Mutational analysis of a minibinder against a RelE/ParE family toxin

The target was a type II toxin-antitoxin system RelE/ParE family toxin from Hafniaceae, possibly a single domain of it: MQHGLEPRHWKPRNDLGAGVTEIRINEDNNQHRIIYVATFHECIYVLHCFVKKTQKTSQKDNEIVALRYQEIIKERSLKHG

The starting minibinder had 76 residues: GAIERAKRVVKKLFSGDDVDDDEVEEAEEAAEELAEELIKSGKASGVKAIPPDSPSEKARFYMGAIILLLIILAQQ

A model of the two together, with the target as the first chain:
Amino acid sequence: MQHGLEPRHWKPRNDLGAGVTEIRINEDNNQHRIIYVATFHECIYVLHCFVKKTQKTSQKDNEIVALRYQEIIKERSLKHG
Amino acid sequence: GAIERAKRVVKKLFSGDDVDDDEVEEAEEAAEELAEELIKSGKASGVKAIPPDSPSEKARFYMGAIILLLIILAQQ
């Protein structure tokens, strides 16, 4: 297996937050989506992981990611504030 | 090691629909061990996650987190 868990498709999602990245992994008709941000110096933040079987459900998952990103920004601000 | 444990956990989660509390705990522990390997190898200063509340969603979340960390470790 030359390419076991290597991502074939990744995509910047700055629409959800600066530095947010999406990785898509296809497994048996399931499309796994992993959303993270790795541009902060202190750590990598894993924001959301979900399976998308149809194209209809992405809006709710986008909202979850955006909310979690804002929570991170708020927590980082309080730590420095 | 941590990589072998993580691969076993992902394989188990892919094959099952139902996840009990022990499986969620094992997935969390496997993700933490991988995060330690990323830090040890200099690939990250830390890893943080905001898991969902429900056990089944939490298991999927940790499965995704494990996959991400494995990819980062493999991407020298």

The site lay mainly on target strands, around I23 to Y36 and Y45 to V51, with the H41 to I44 loop and a helix bearing R68, I72 and E75 alongside. In the starting design, a binder loop spanning A44 to I50 formed backbone hydrogen bonds along target E42, I44 and V46, while binder helix 3 lay across the strands. All structures and outcomes described here are computational predictions, unsupported by any experimental measurement of affinity. Each design was made from the running best and compared with it.

Design 1, R60P+L68Q, altered helix 3, where R60 had rested against target F50 and V51, and L68 against target I34 and Y36. It was predicted to bind much worse than the starting design. The binder could not be placed reliably, so no new contacts could be read. Proline may have disturbed the helix, and glutamine may have suited the nonpolar patch poorly.

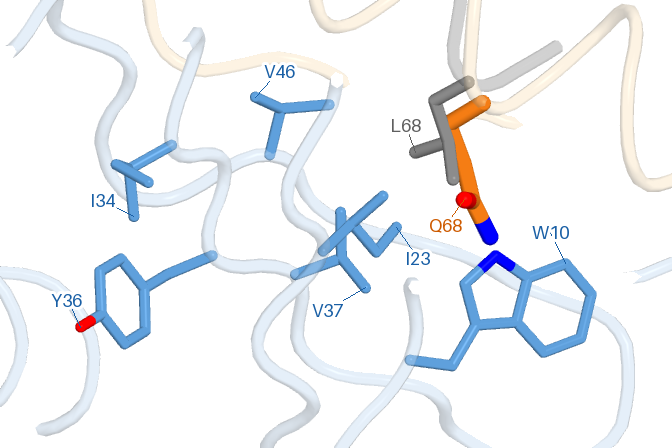
L68Q near target I34, Y36 and V46, with the old side chain in gray, the new one in orange and target residues in blue. These views use one predicted model apiece and draw its polar contacts as dashes; the text counts only contacts that most of the models share.

Design 2 carried I50F+M63Q. Loop residue I50 had touched target R68 and I72, while M63 in helix 3 had only grazed target H32. Predicted affinity was higher, and this became the running best. Binder F50 additionally reached target Y45 and L47, and its backbone hydrogen-bonded to target V46 and R68. Binder K48 gained a salt bridge to target E75. Since Q63 remained peripheral, better filling of the space between target strand and helix was the likelier explanation, although the mutations were not separated.

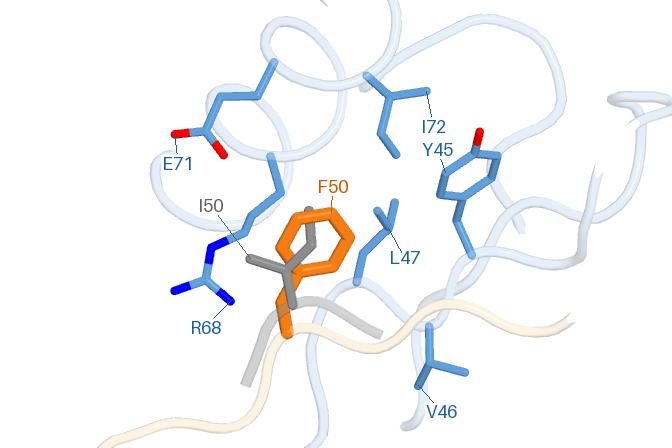
I50F beside target Y45, L47, R68 and I72.

In design 3, G46M+K48W, both mutations fell in the loop. G46 had paired with the backbone of target E42 and I44, and K48 with that of I44 and V46, while its side chain met target Y45 and E75. The pair was predicted to be very damaging. Methionine gained contact with target C43 and Y45, but its backbone bond to E42 was missing, and tryptophan could not form the salt bridge. The added bulk apparently did not compensate for losing glycine's flexibility or lysine's charge.

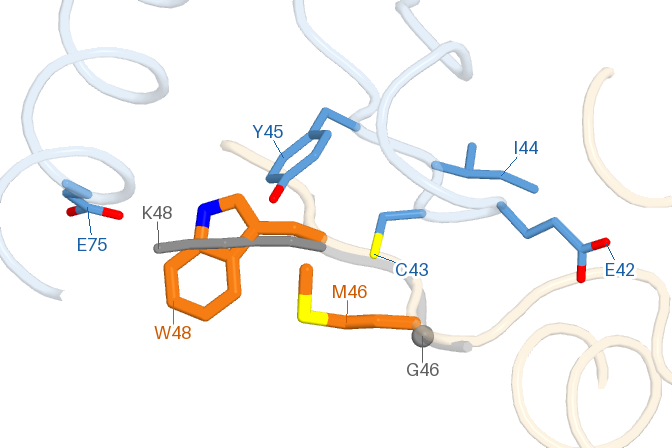
G46M and K48W with target E42, C43, Y45 and E75.

Design 4, K48Y+Q75M, replaced the same lysine next to target Y45 and E75, along with a glutamine near the binder's C terminus that had brushed target W10. Predicted affinity was much lower. Tyrosine preserved the backbone bonds and lay against target C43 and Y45, and methionine settled onto W10. Removing the positive charge near E75 may have outweighed these gains.

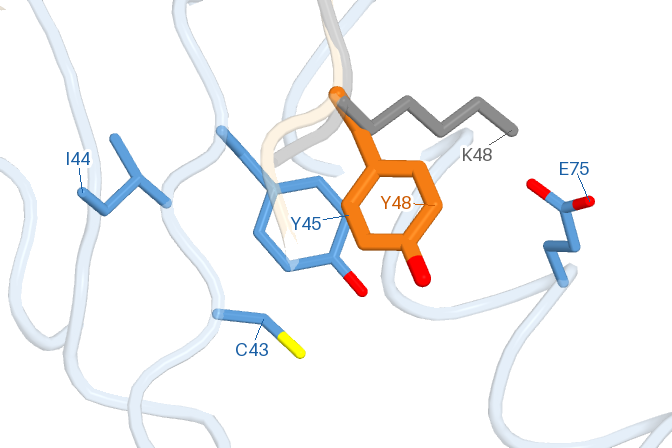
K48Y near target C43, Y45 and E75.

Design 5 introduced R60E+G64V in helix 3, where R60 had contacted target V51 and G64 had sat just within reach of target I34 and C49. This design was predicted to bind far worse. Glutamate touched target H32 and V51, and valine met H32, I34 and C49. However, binder F50 lost its backbone bond to target V46, and binder I67 left target I34. Valine may have wedged the helix away from the strands, though the charge reversal could also have contributed.

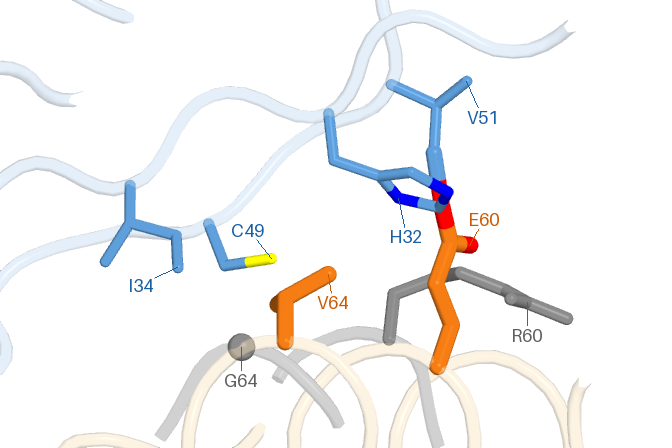
R60E and G64V facing target H32, I34, C49 and V51.

Design 6, G46H+F50V, changed the glycine paired with target E42 and I44 and the phenylalanine lodged among target Y45, L47, R68 and I72. The result was a much lower predicted affinity. Histidine kept the backbone bonds and added contact with target C43, whereas valine retained only R68 as a partner. A short, branched side chain probably underfilled this space, and the loss of glycine may have added to the cost.

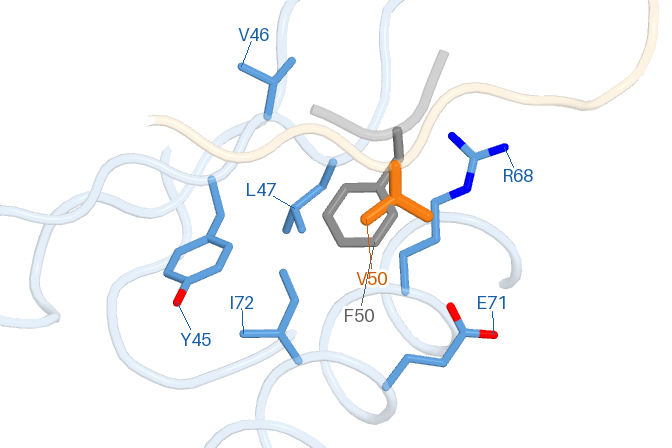
F50V among target Y45, L47, R68 and I72.

Design 7 combined F14W+F61L. In helix 1, F14 had touched target L5, E27 and H32; in helix 3, F61 had covered target V46, H48 and C49. The combination was predicted to be damaging. Tryptophan no longer reached L5, and leucine held only H48. Binder D53 and E57 gained salt bridges to target R68, while binder K48 lost its bridge to target E75. Reduced coverage at position 61 was a plausible cause.

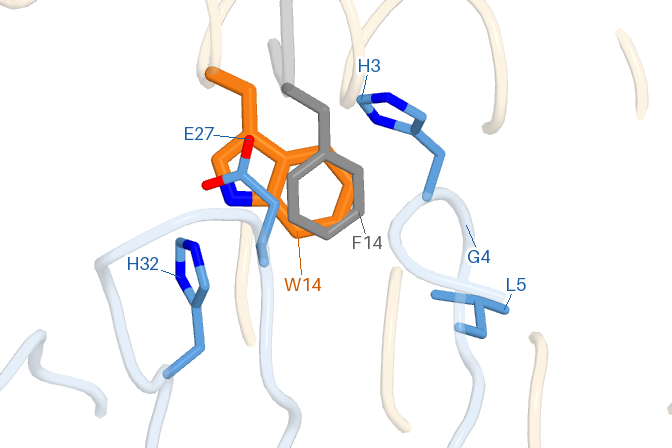
F14W near target L5, E27 and H32.

Design 8, F14R+K48R, put arginine in place of both the phenylalanine on target L5, E27 and H32 and the lysine on target Y45 and E75. It was predicted to bind better and became the running best. Binder R48 kept the lysine's interactions, R14 only skimmed target D28, and binder Q63 moved onto target H32. The contacts did not clearly explain the gain, although added positive charge near the acidic target E27 and D28 may have helped.

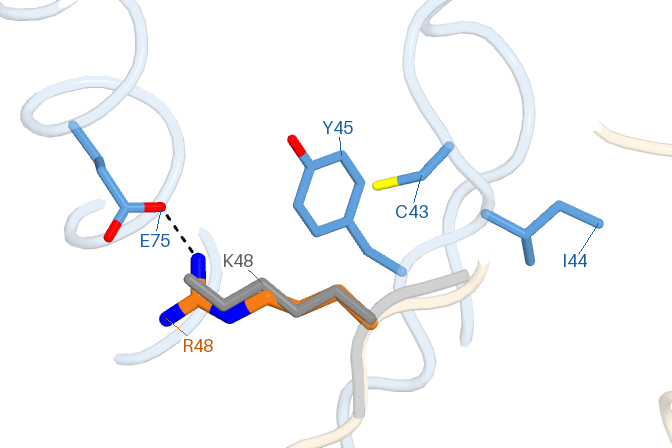
K48R alongside target I44, Y45 and E75.

In design 9, A65M+L68H, the helix 3 alanine had been in marginal contact with target V46 and C49, and the leucine had leaned on target I34 and Y36. Predicted affinity was lower. Methionine engaged V46 and histidine kept the leucine's partners, but binder I67 lost target I34. The more polar histidine may have matched this patch less well, or methionine may have crowded the helix.

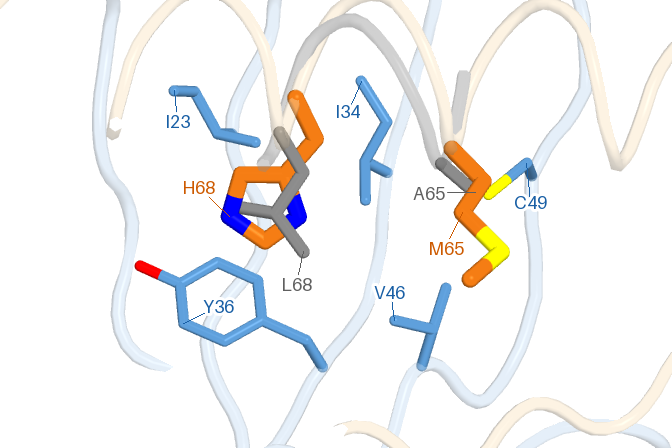
A65M and L68H opposite target I34, Y36, V46 and C49.

Design 10 carried S45N+R48L in the loop. S45 had lightly touched target H41 and E42, and R48 had lain along target Y45 while pairing with E75. This design was predicted to bind worse. Asparagine hydrogen-bonded to the H41 backbone, and leucine contacted target C43 and Y45 with its backbone bonds intact. The salt bridge was gone, again suggesting a preference for positive charge at position 48.

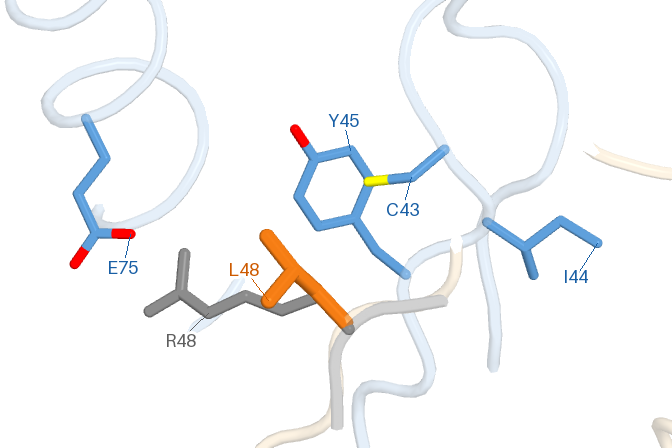
R48L beside target C43, Y45 and E75.

Design 11, A49Q+F50L, altered a loop alanine that had grazed target V46 and the phenylalanine then contacting target L47, R68 and I72. The pair was predicted to be tolerated, with affinity about unchanged, and was not carried forward. Glutamine made fuller contact with V46, and leucine kept the phenylalanine's partners. Position 50 therefore seemed to need hydrophobic reach more than an aromatic ring.

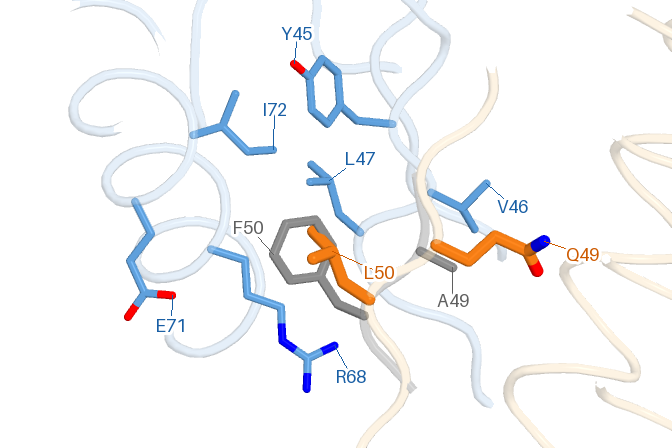
A49Q and F50L with target V46, L47, R68 and I72.

Design 12 placed Q63L+G64I in helix 3, where Q63 had rested on target H32 and G64 had lain close to target I34 and C49. Predicted affinity was far lower. The binder shifted, with isoleucine meeting target E27 and H32 and leucine finding no stable partner. Binder R60, F61 and I67 lost target V51, H48 and I34, respectively. As with valine, a branched side chain at position 64 probably prevented the helix from approaching closely.

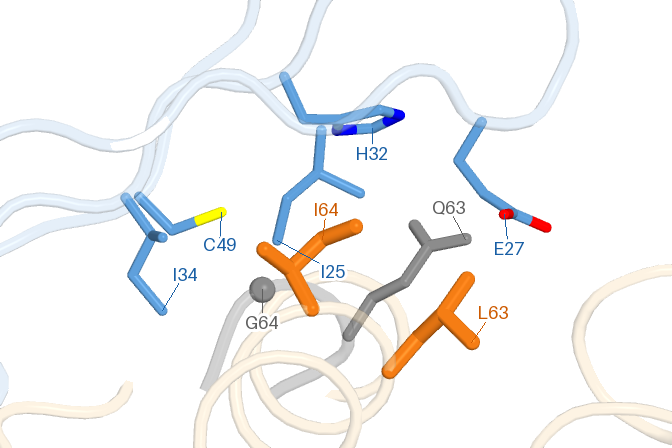
Q63L and G64I near target E27, H32, I34 and C49.

Design 13, K43M+F61A, replaced a loop lysine at the fringe of target I44 and the ring covering target V46, H48 and C49. The mutations were predicted to be severely damaging. Neither new residue held a steady contact. Binder R60 also lost target V51, and binder F50 lost its backbone bond to target V46. Because the lysine had made so little contact, removal of the ring was the more likely cause.

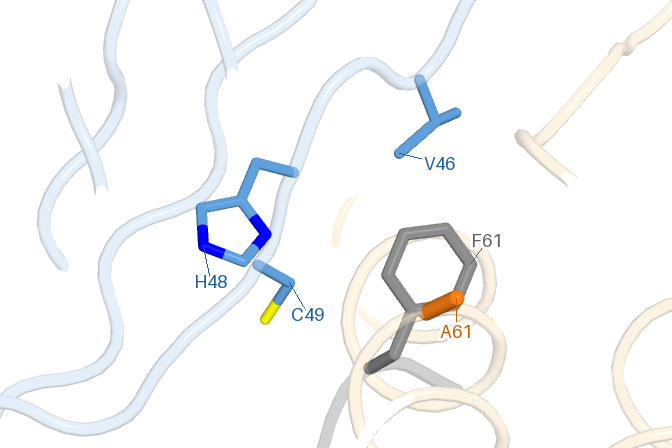
F61A facing target V46, H48 and C49.

Design 14 introduced F61Y+I67M in helix 3. F61 had contacted target V46, H48 and C49, and I67 had contacted target H32 and I34. The pair was predicted to be advantageous and was carried forward as the running best. Tyrosine preserved the ring contacts and added a hydrogen bond to the V46 backbone. Methionine lay against target I25 and H32, and binder L68 gained target V46. Satisfying a backbone polar group without sacrificing packing plausibly helped, although methionine may have shared the credit.

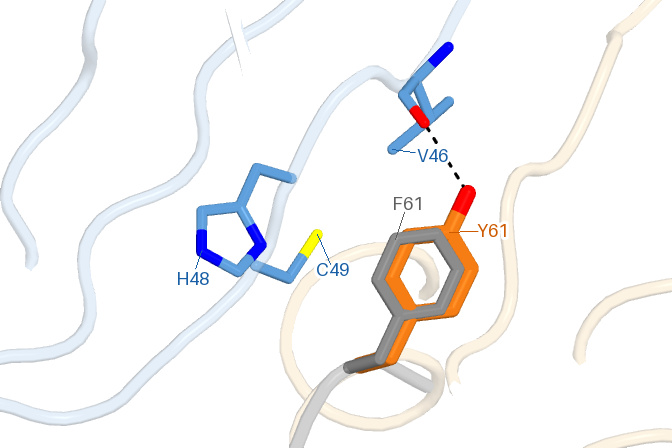
F61Y facing target V46, H48 and C49.

Design 15, V19P+G46S, changed a loop valine with no lasting target contact and the glycine then bonded to the backbone of target I44. It was predicted to bind worse. Proline stayed off the interface, while serine added hydrogen bonds to the target E42 backbone. The contacts did not account for the loss; either mutation may have strained its own loop.

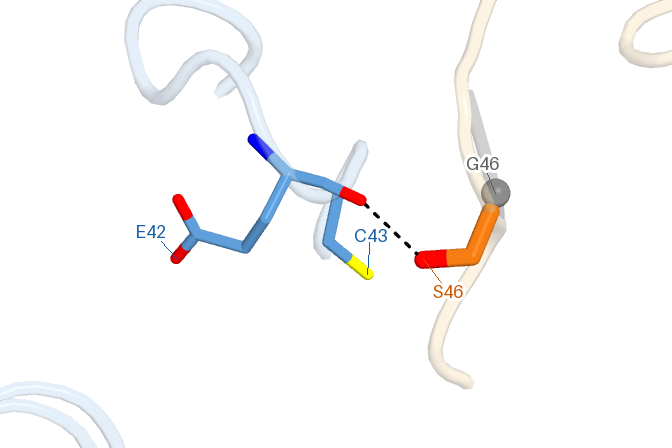
G46S next to target E42 and C43.

Design 16 carried R48K+F50Y, at the arginine on target Y45 and E75 and the phenylalanine among target Y45, L47, R68 and I72. Predicted affinity was essentially unchanged, and the running best was retained. Tyrosine occupied the same space, though without the backbone bond to R68, and lysine kept Y45 but formed no salt bridge. That particular ion pair thus appeared dispensable when the positive charge remained.

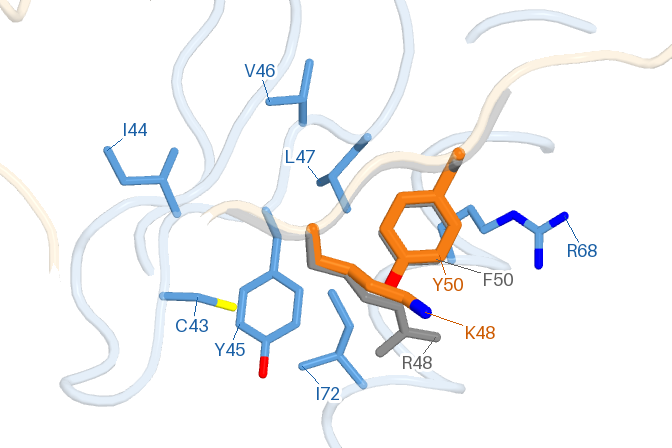
R48K and F50Y with target Y45, L47, R68 and I72.

In design 17, G46S+D53E, the glycine paired with target I44 was mutated together with a loop aspartate that had no consistent target partner. Predicted affinity was lower. Serine again added a backbone bond to target E42, glutamate remained unengaged, and binder L68 lost target V46. A similar loss with a different accompanying mutation pointed to G46S, perhaps because the loop used a conformation most accessible to glycine.

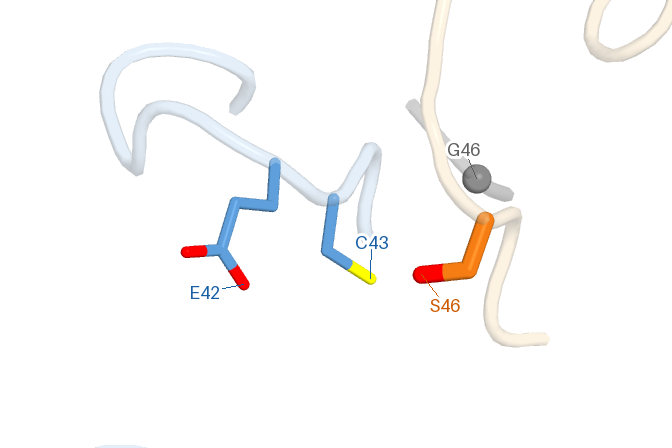
G46S with target E42 and C43.

Design 18, G46Y+V47F, replaced that glycine on target I44 and the adjacent valine, which had skimmed target C43, I44 and V46. This design was predicted to bind much worse. Tyrosine lay against target C43 and Y45, and phenylalanine against I44 and V46, while binder L68 again lost V46. The rings may have distorted the loop and the seating of helix 3 despite adding contact.

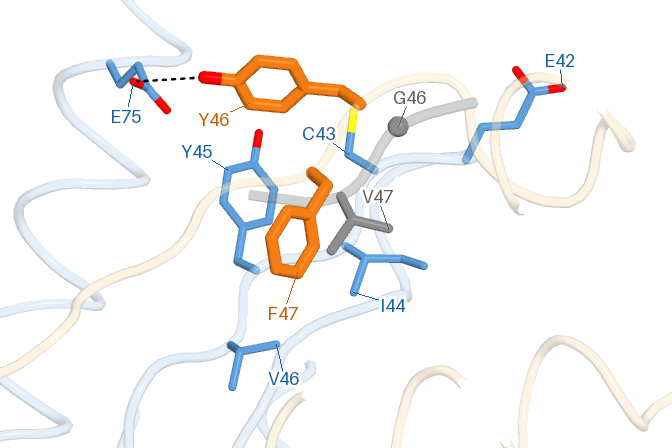
G46Y and V47F along target C43, I44, Y45 and V46.

Design 19 combined S45Q+L68A. S45 had brushed target H41 and E42, and L68 had spanned target I34, Y36 and V46. The combination was predicted to be strongly damaging. Glutamine rested on E42, alanine retained only I34, and binder Q63 lost target H32. Binder I72 gained target Y36 and I44, but probably could not make up for the hydrophobic volume removed at position 68.

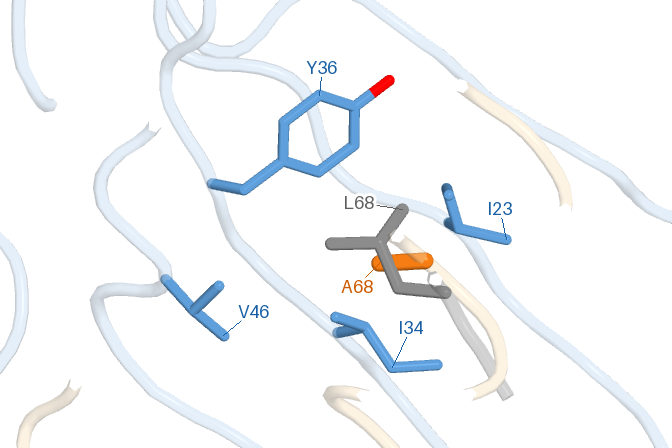
L68A near target I23, I34, Y36 and V46.

The best design overall was design 14, which carried F14R+K48R+I50F+F61Y+M63Q+I67M and was predicted to bind far better than the starting design. Its interface was modelled with confidence, and in the final model binder R14 also formed a salt bridge with target E27. Its sequence was: GAIERAKRVVKKLRSGDDVDDDEVEEAEEAAEELAEELIKSGKASGVRAFPPDSPSEKARYYQGAIMLLLIILAQQ

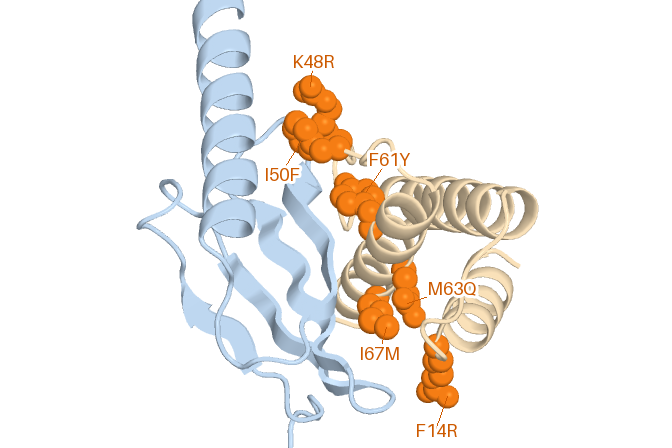
The final complex, with the target in pale blue, the binder in pale orange and side chains that differ from the start as orange spheres.

Taken together, the predictions favored a binder that paired a loop with the backbone of target I44 and V46 and laid a helix closely across the strands. Because mutations came in pairs, the preferences at single positions remain inferences. In the binder loop, the predictions favored glycine at 46, arginine or lysine at 48 near target Y45 and E75, and phenylalanine, leucine or tyrosine at 50 to reach target L47, R68 and I72. In helix 3, they favored an aromatic ring at 61, with tyrosine able to bond to the target V46 backbone, together with glycine at 64 and leucine at 68 over target I34 and Y36. Binder R14, R60, Q63 and M67 completed the interface, with less evidence for their individual roles. The predictions argued against replacing either glycine, removing the charge at 48, placing small side chains at 50, 61 or 68, making 68 polar, or putting proline or glutamate at 60. Extra contacts alone were a poor guide, since many designs gained them while losing predicted affinity.